Designing a helical minibinder against the flagellar protein FliT

Our target is FliT from Eubacteriales, with this sequence: MKQQLLEAILALTLKQQSALQQEDLEAFESLLEQKQEQIDALQALHEKMPEAKEERHEDLLKQIVALDTANNAEFNRQFEEVKANLQKTRQQIQDLRQRQHVNDVYNNPYDVSDEEGIFYDKR

Our starting design is a minibinder of 69 residues: MTDRELAEEILREFRRELARAGSEEEAGNVFEKFAARIGVLPLVHRVRVARILIREYQRKMRELRRAAQ

The site lies along the target's helices. It has a nonpolar stretch formed by Phe28, Leu32, Phe75, Phe79, Val82 and Leu86, with glutamates toward one end and Arg90 and Arg97 toward the other. The binder covers it with its second and third helices. All the structures and binding effects we discuss are inferred by computation, and none has been measured. Every substitution is made in the binder, and each round starts from the best design so far.

We begin with Arg46Lys, Gln58Glu, Lys60Arg and Arg62Glu. Arg46 hydrogen-bonds to target Asn72 and Asn76 and lies against Phe75, Gln58 touches target Leu86, and the other two have no lasting contact. The set is predicted to be neutral, and we keep the starting design. Lys46 still reaches target Phe75 and Asn76, while Glu58 moves to target Phe119. Lysine, also long and positive, probably does most of the arginine's work.

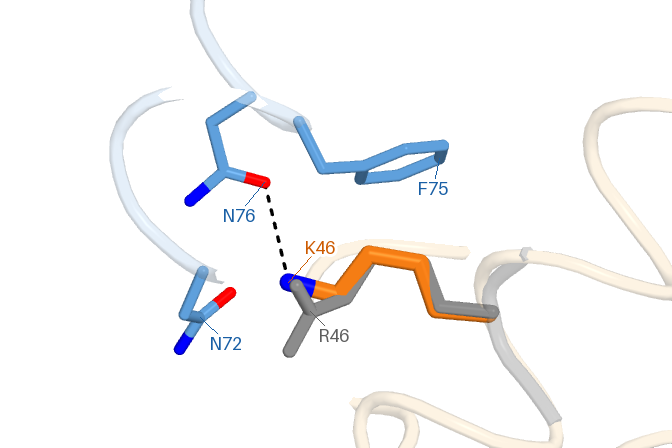
Arg46Lys beside target Asn72, Phe75 and Asn76, with the old side chain in gray, the new one in orange and target residues in blue. Throughout, dashed lines are the polar contacts of just the one model drawn; the discussion ignores those that don't recur across predictions.

Round two tries Arg65Lys, where the arginine only grazes target Ile93 and Arg97. Predicted affinity is far lower. Lys65 finds no stable partner, and although binder Asn29 gains a hydrogen bond to target Arg90, binder Glu24 loses its salt bridge to target Arg97. Binder Leu43 and Arg46 also lose touch with target Phe28 and Phe75, respectively, which suggests that the whole interface shifts.

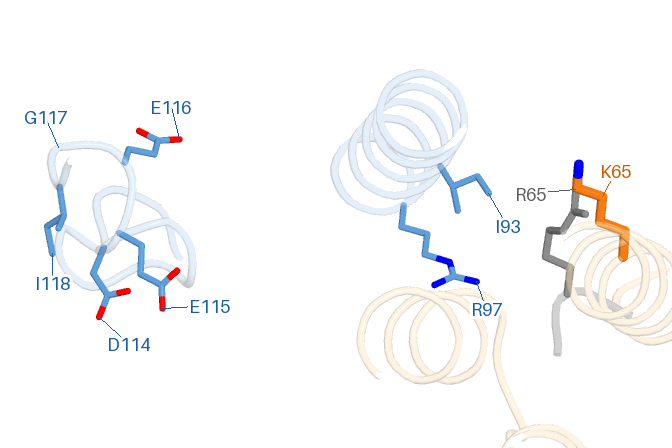
Arg65Lys with target Ile93, Arg97 and the stretch from Asp114 to Ile118.

Round three combines Ala35Leu, His45Leu, Val47Arg and Lys60Arg. Ala35 rests against target Phe79 and Lys83, and Val47 sits among target Phe28, Glu29, Leu32 and Phe75. His45 and Lys60 make no regular contact. The combination is predicted to be severely damaging, and the binder can no longer be placed reliably. A large charged side chain in valine's mostly nonpolar niche is a plausible cause, but so is crowding at position 35.

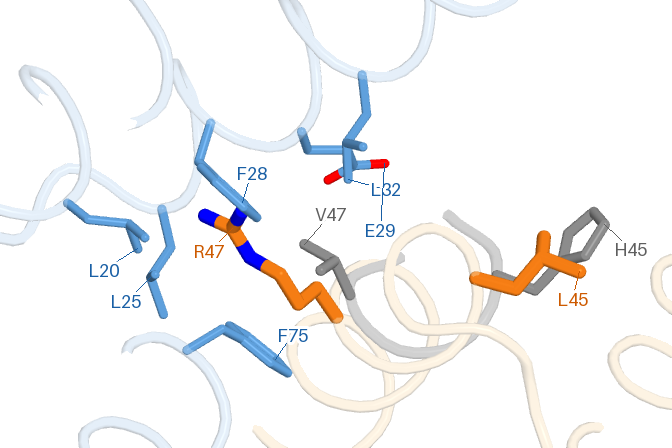
Val47Arg and His45Leu laid onto the earlier design's pose, near target Phe28, Glu29, Leu32 and Phe75.

Next come Phe31Met, Arg46Gln, Ala50Gln and Arg66Ser. Phe31 lies against target Lys83 and Leu86, Arg46 engages target Asn72, Phe75 and Asn76, Ala50 faces target Phe79, and Arg66 has no fixed partner. This is a much poorer predicted binder. Its position on the target is too uncertain to read contacts from, and with several interface residues changed together, we cannot blame any one.

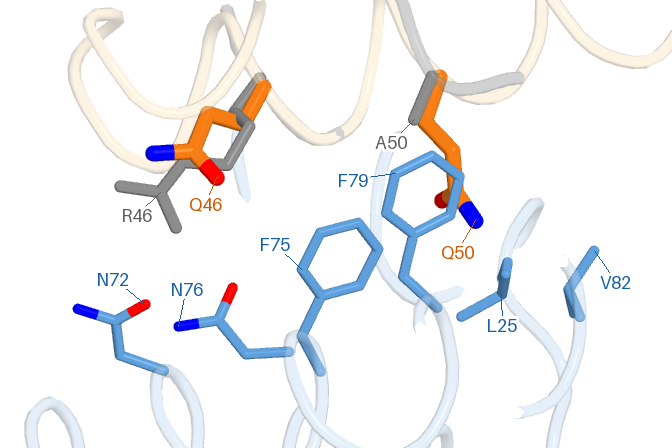
Ala50Gln and Arg46Gln overlaid on the earlier pose, with target Asn72, Phe75, Asn76 and Phe79.

Round five is Val30Ile, at a second-helix position with no sustained target contact. It is predicted to be harmless, but brings no gain and is left behind. Isoleucine does not engage the target either, which probably explains why the extra carbon matters so little.

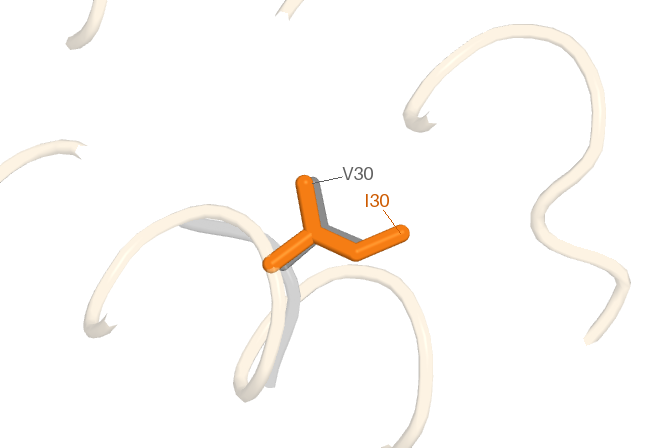
Val30Ile, with no target residue near enough to draw.

Ala50Leu then enlarges the third-helix residue that meets target Phe79. The substitution is predicted to be strongly deleterious, and no dependable arrangement of the complex emerges. The likely reason is space: alanine's methyl group lets the helix come close to the aromatic ring, and leucine may hold the two apart.

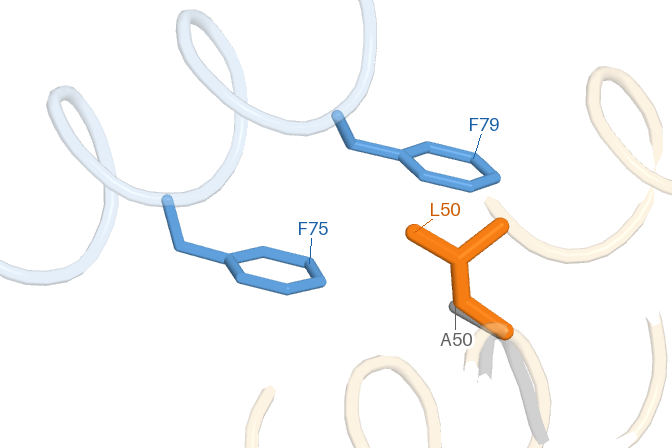
Ala50Leu placed on the earlier pose, beside target Phe75 and Phe79.

In round seven, Val44Arg replaces a valine that just brushes target Leu32. Predicted affinity is higher, and this becomes the best design so far. Arg44 extends along target Glu33 and Gln36 and forms a salt bridge with Glu33. Its length and positive charge seem to suit an acidic edge that valine cannot reach.

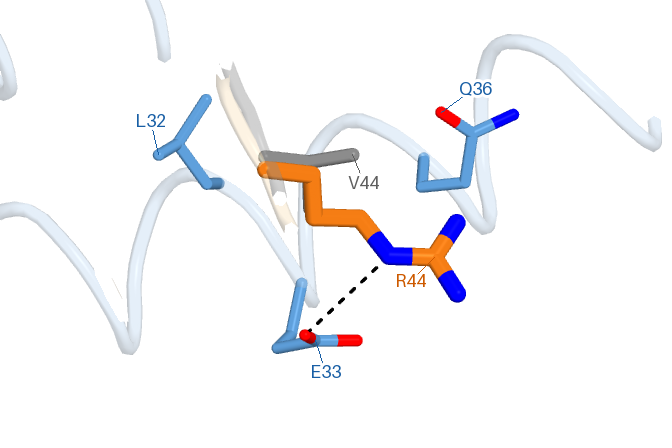
Val44Arg with target Leu32, Glu33 and Gln36.

With Arg44 carried forward, we try Leu43Ala. The leucine nestles among target Phe28, Leu32, Asn72 and Phe75. The change is predicted to be very harmful. Ala43 only skims target Leu32 and Asn72. Binder Ala50 picks up target Phe75, but binder Arg44 loses target Glu33, and binder Arg46 loses its hydrogen bond to target Asn72. Alanine probably leaves a nonpolar gap that unsettles its neighbors.

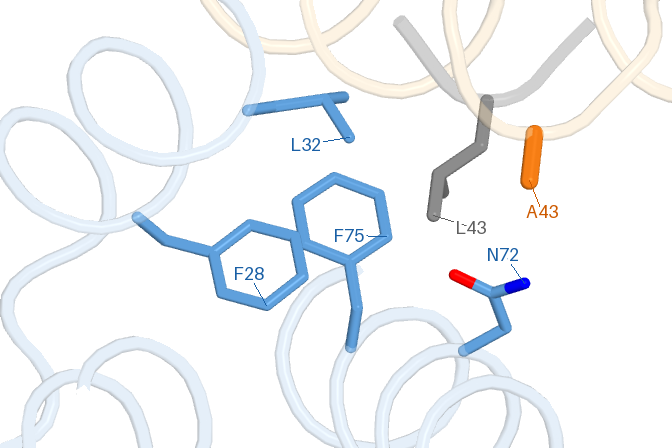
Leu43Ala among target Phe28, Leu32, Asn72 and Phe75.

One helical turn along, Val47Ala trims the residue that contacts target Phe28, Glu29, Leu32 and Phe75. The result is a far poorer predicted binder. Ala47 keeps the phenylalanines but no longer reaches Glu29 or Leu32, and binder Arg44 loses its salt bridge. Valine's branches appear to be needed to fill this niche.

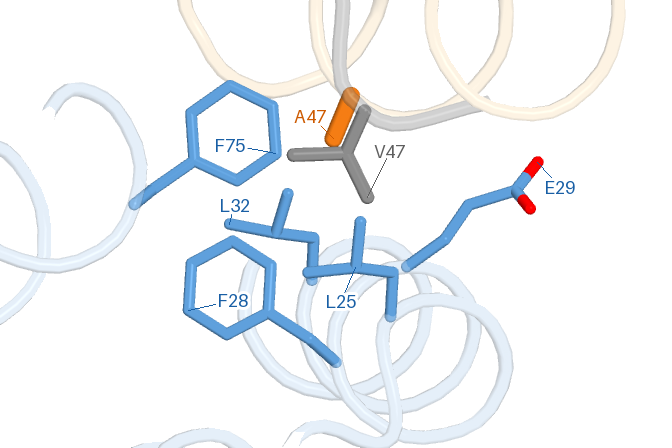
Val47Ala with target Leu25, Phe28, Glu29, Leu32 and Phe75.

Round ten is Glu32Trp. This binder glutamate pairs with target Arg90 in the starting design, but in the best design so far it only lightly meets target Gln87. Predicted affinity is lower. Trp32 leans on target Lys83 and Gln87, while binder Ala35 loses its contact with Lys83. The bulky ring may be displacing a better fit.

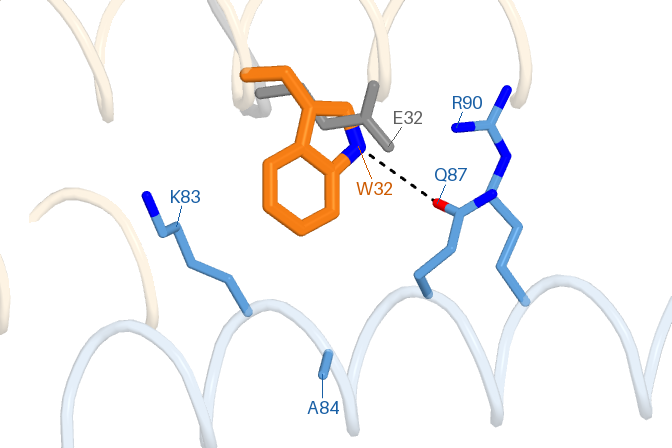
Glu32Trp near target Lys83, Ala84, Gln87 and Arg90.

Next door, Phe31Gln replaces the ring that lies against target Lys83 and Leu86. This is predicted to be highly damaging, and the binder's placement becomes uncertain. Leucine and the carbon stem of lysine offer a greasy surface, for which a polar amide is presumably a poor match.

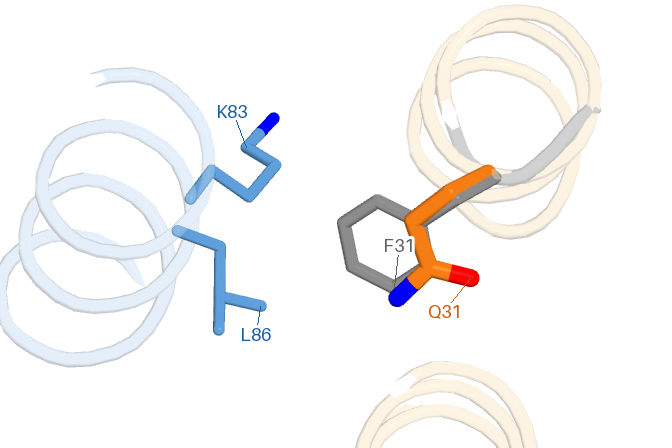
Phe31Gln superimposed on the earlier pose, with target Lys83 and Leu86.

Round twelve makes Ala68Val near the binder's C terminus, where alanine has only a glancing contact with target Arg97. It is predicted to be neutral and is not kept. Val68 has no persistent contact, so the position seems peripheral.

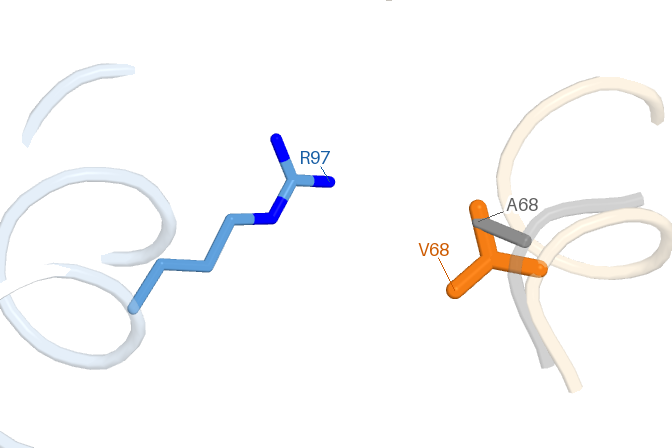
Ala68Val beside target Arg97.

Leu43Asn returns us to the leucine among target Phe28, Leu32, Asn72 and Phe75, now with a polar side chain of similar size. Predicted affinity is much lower. Asn43 hydrogen-bonds to target Asn72 but gives up the nonpolar contacts. Binder Arg44 loses its salt bridge, and binder Arg46 its hydrogen bonds. A new polar bond apparently cannot repay the loss of hydrophobic burial here.

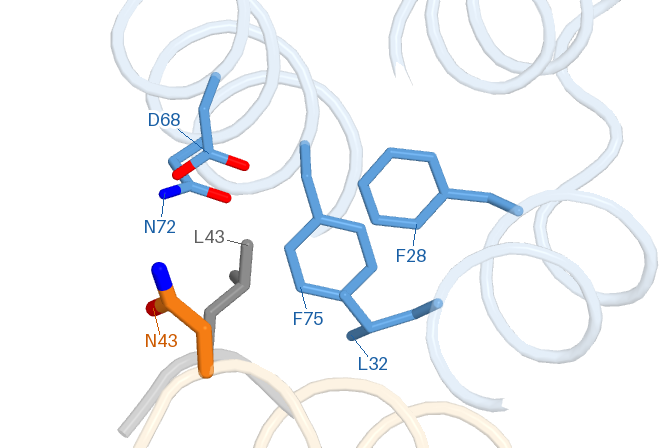
Leu43Asn with target Phe28, Leu32, Asp68, Asn72 and Phe75.

In round fourteen, Gly28Ala adds a methyl group where the second helix passes lightly by target Arg90. The substitution is predicted to be tolerated, with no advantage, so glycine stays. Ala28 settles against Arg90 and binder Arg44 gains target Leu32, while binder Ala35 loses target Lys83. These small changes may cancel.

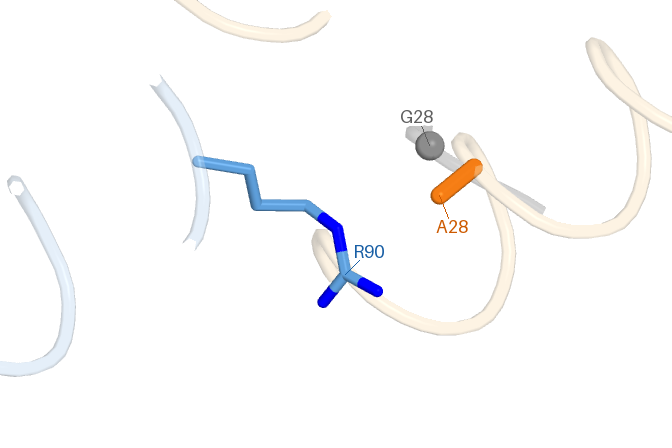
Gly28Ala next to target Arg90.

Round fifteen brings Phe34Tyr, Gly39Tyr, Pro42Arg and Lys60Arg, all at positions without regular target contact. Together they are predicted to be beneficial, and all four join Arg44 in the best design so far. Tyr39 lies against target Asn76 and Phe79 and hydrogen-bonds to Glu80, and binder Tyr57 gains a hydrogen bond to target Arg90. The other new residues still find no partner. Tyr39, with a ring for the nonpolar surface and a hydroxyl for the acid, is the likeliest contributor, although this round does not isolate it.

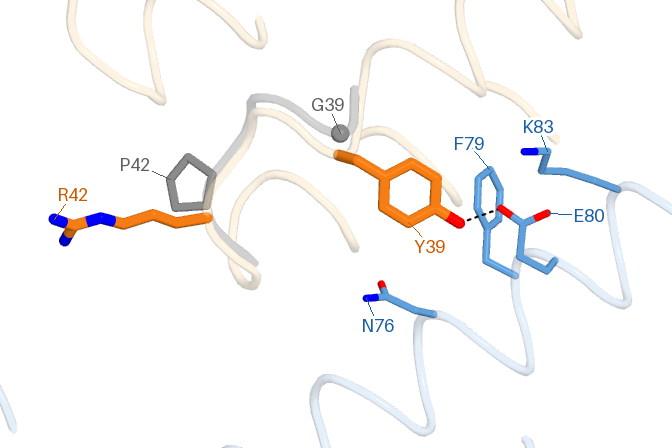
Gly39Tyr and Pro42Arg with target Asn76, Phe79, Glu80 and Lys83.

On that design we try Glu24Leu, Glu25Trp, Tyr39Ile and Arg44Lys. Glu24 forms a salt bridge with target Arg97, and Glu25 grazes target Gln94. Tyr39 meets target Asn76, Phe79 and Glu80, and Arg44 meets target Glu33 and Gln36. The set is predicted to be harmful. Leu24 now touches target Arg90, Ile93 and Gln94, Trp25 engages target Arg90, and binder Gly28 and Glu32 hydrogen-bond to target Gln87. But Ile39 and Lys44 hardly reach the target, and binder Tyr57 loses its hydrogen bond. The new contacts seem not to make up for the lost salt bridges and tyrosine interactions.

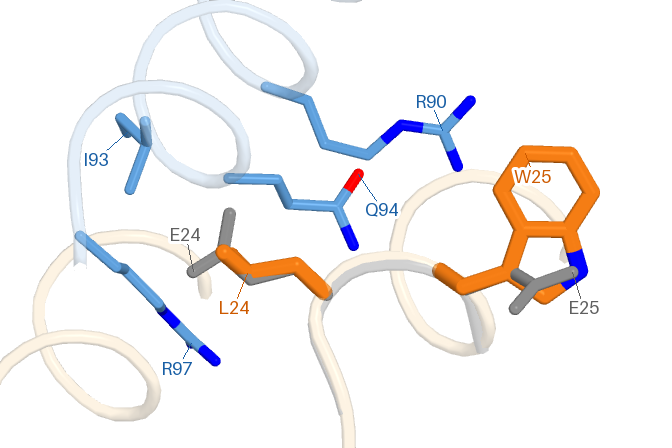
Glu24Leu and Glu25Trp near target Arg90, Ile93, Gln94 and Arg97, with the old binder laid onto the new pose.

Round seventeen combines two reversions, Tyr39Gly and Arg44Val, with Arg51Gln and Gln58Glu. Tyr39 and Arg44 start with the same partners as before, Arg51 lies along target Leu25 and Glu26 and forms a salt bridge with Glu29, and Gln58 touches target Leu86. Predicted affinity is far lower, and the complex has no trustworthy geometry. Removing two arginines that face the acidic patch may be costly, though we cannot divide the loss among the four substitutions.

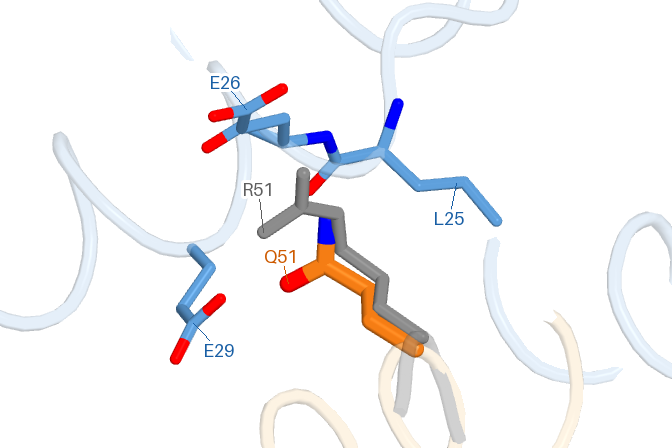
Arg51Gln with target Leu25, Glu26 and Glu29.

Arg44Val is then made alone, replacing the arginine that reaches target Glu33 and Gln36. It is predicted to be deleterious, though less so than the preceding set. Val44 contacts only target Leu32. This supports a role for the salt bridge, and implies that the other substitutions in round seventeen add damage of their own.

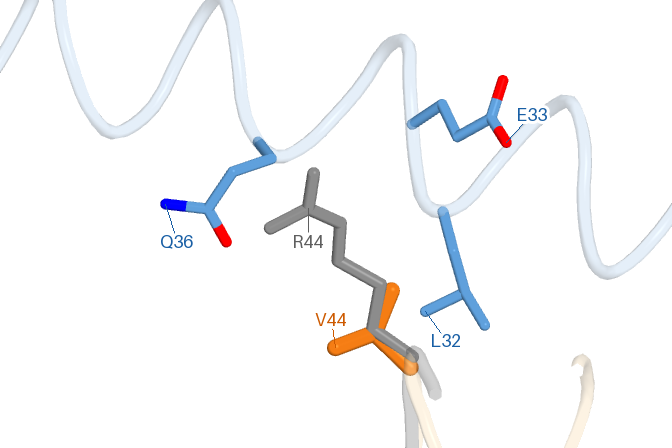
Arg44Val with target Leu32, Glu33 and Gln36.

Round nineteen is Leu43Met, again at the leucine among target Phe28, Leu32, Asn72 and Phe75. It is predicted to be tolerated without gain, so leucine stays. Met43 retains target Asn72 and Phe75, while binder Tyr39 loses target Phe79 and binder Arg46 loses its bond to target Asn72. Set beside alanine and asparagine, methionine suggests that nonpolar bulk matters more here than leucine's exact contacts.

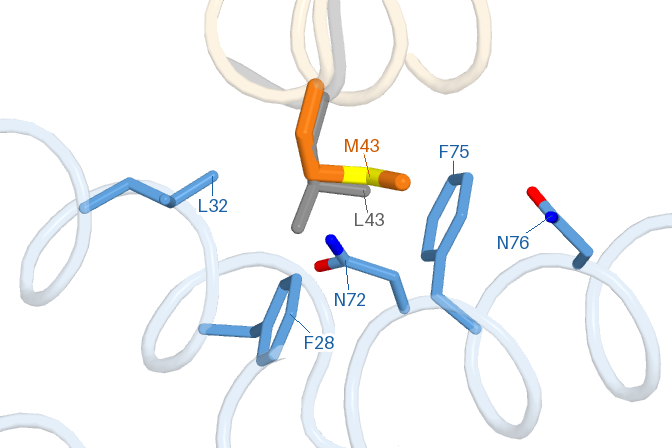
Leu43Met with target Phe28, Leu32, Asn72, Phe75 and Asn76.

The best design overall is therefore the one from round fifteen, a far better predicted binder than the start, with a confidently modelled interface. It carries Phe34Tyr, Gly39Tyr, Pro42Arg, Val44Arg and Lys60Arg: MTDRELAEEILREFRRELARAGSEEEAGNVFEKYAARIYVLRLRHRVRVARILIREYQRRMRELRRAAQ

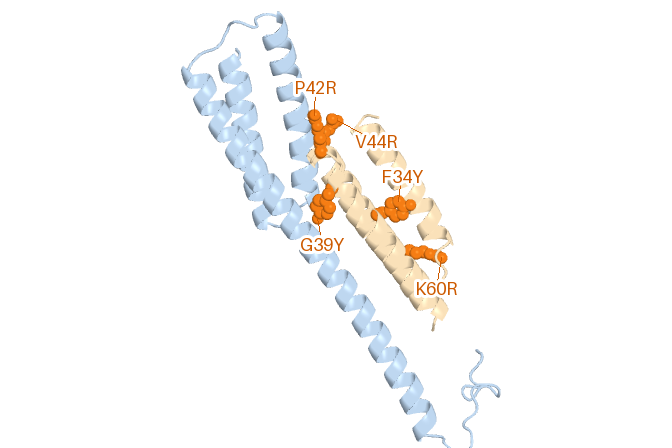
The final complex, with the target in pale blue, the binder in pale orange and side chains that differ from the start as orange spheres.

So what does FliT want from a binder? The predictions favor a closely fitted nonpolar center: leucine or methionine at binder position 43, valine at 47, a small alanine at 50 against target Phe79, and phenylalanine at 31 against target Lys83 and Leu86. At the edge, they favor arginine at 44, reaching target Glu33. With less direct support, they also favor binder Tyr39 near target Glu80, binder Arg51 opposite target Glu29, binder Glu24 opposite target Arg97, and a long positive side chain at 46.

The predictions argue against shrinking binder positions 43 or 47, enlarging 50, putting polar amides at 31 or 43, and placing tryptophan at 32. They also favor keeping binder Arg65, where even lysine is predicted to cost far more than the arginine's light contacts would suggest.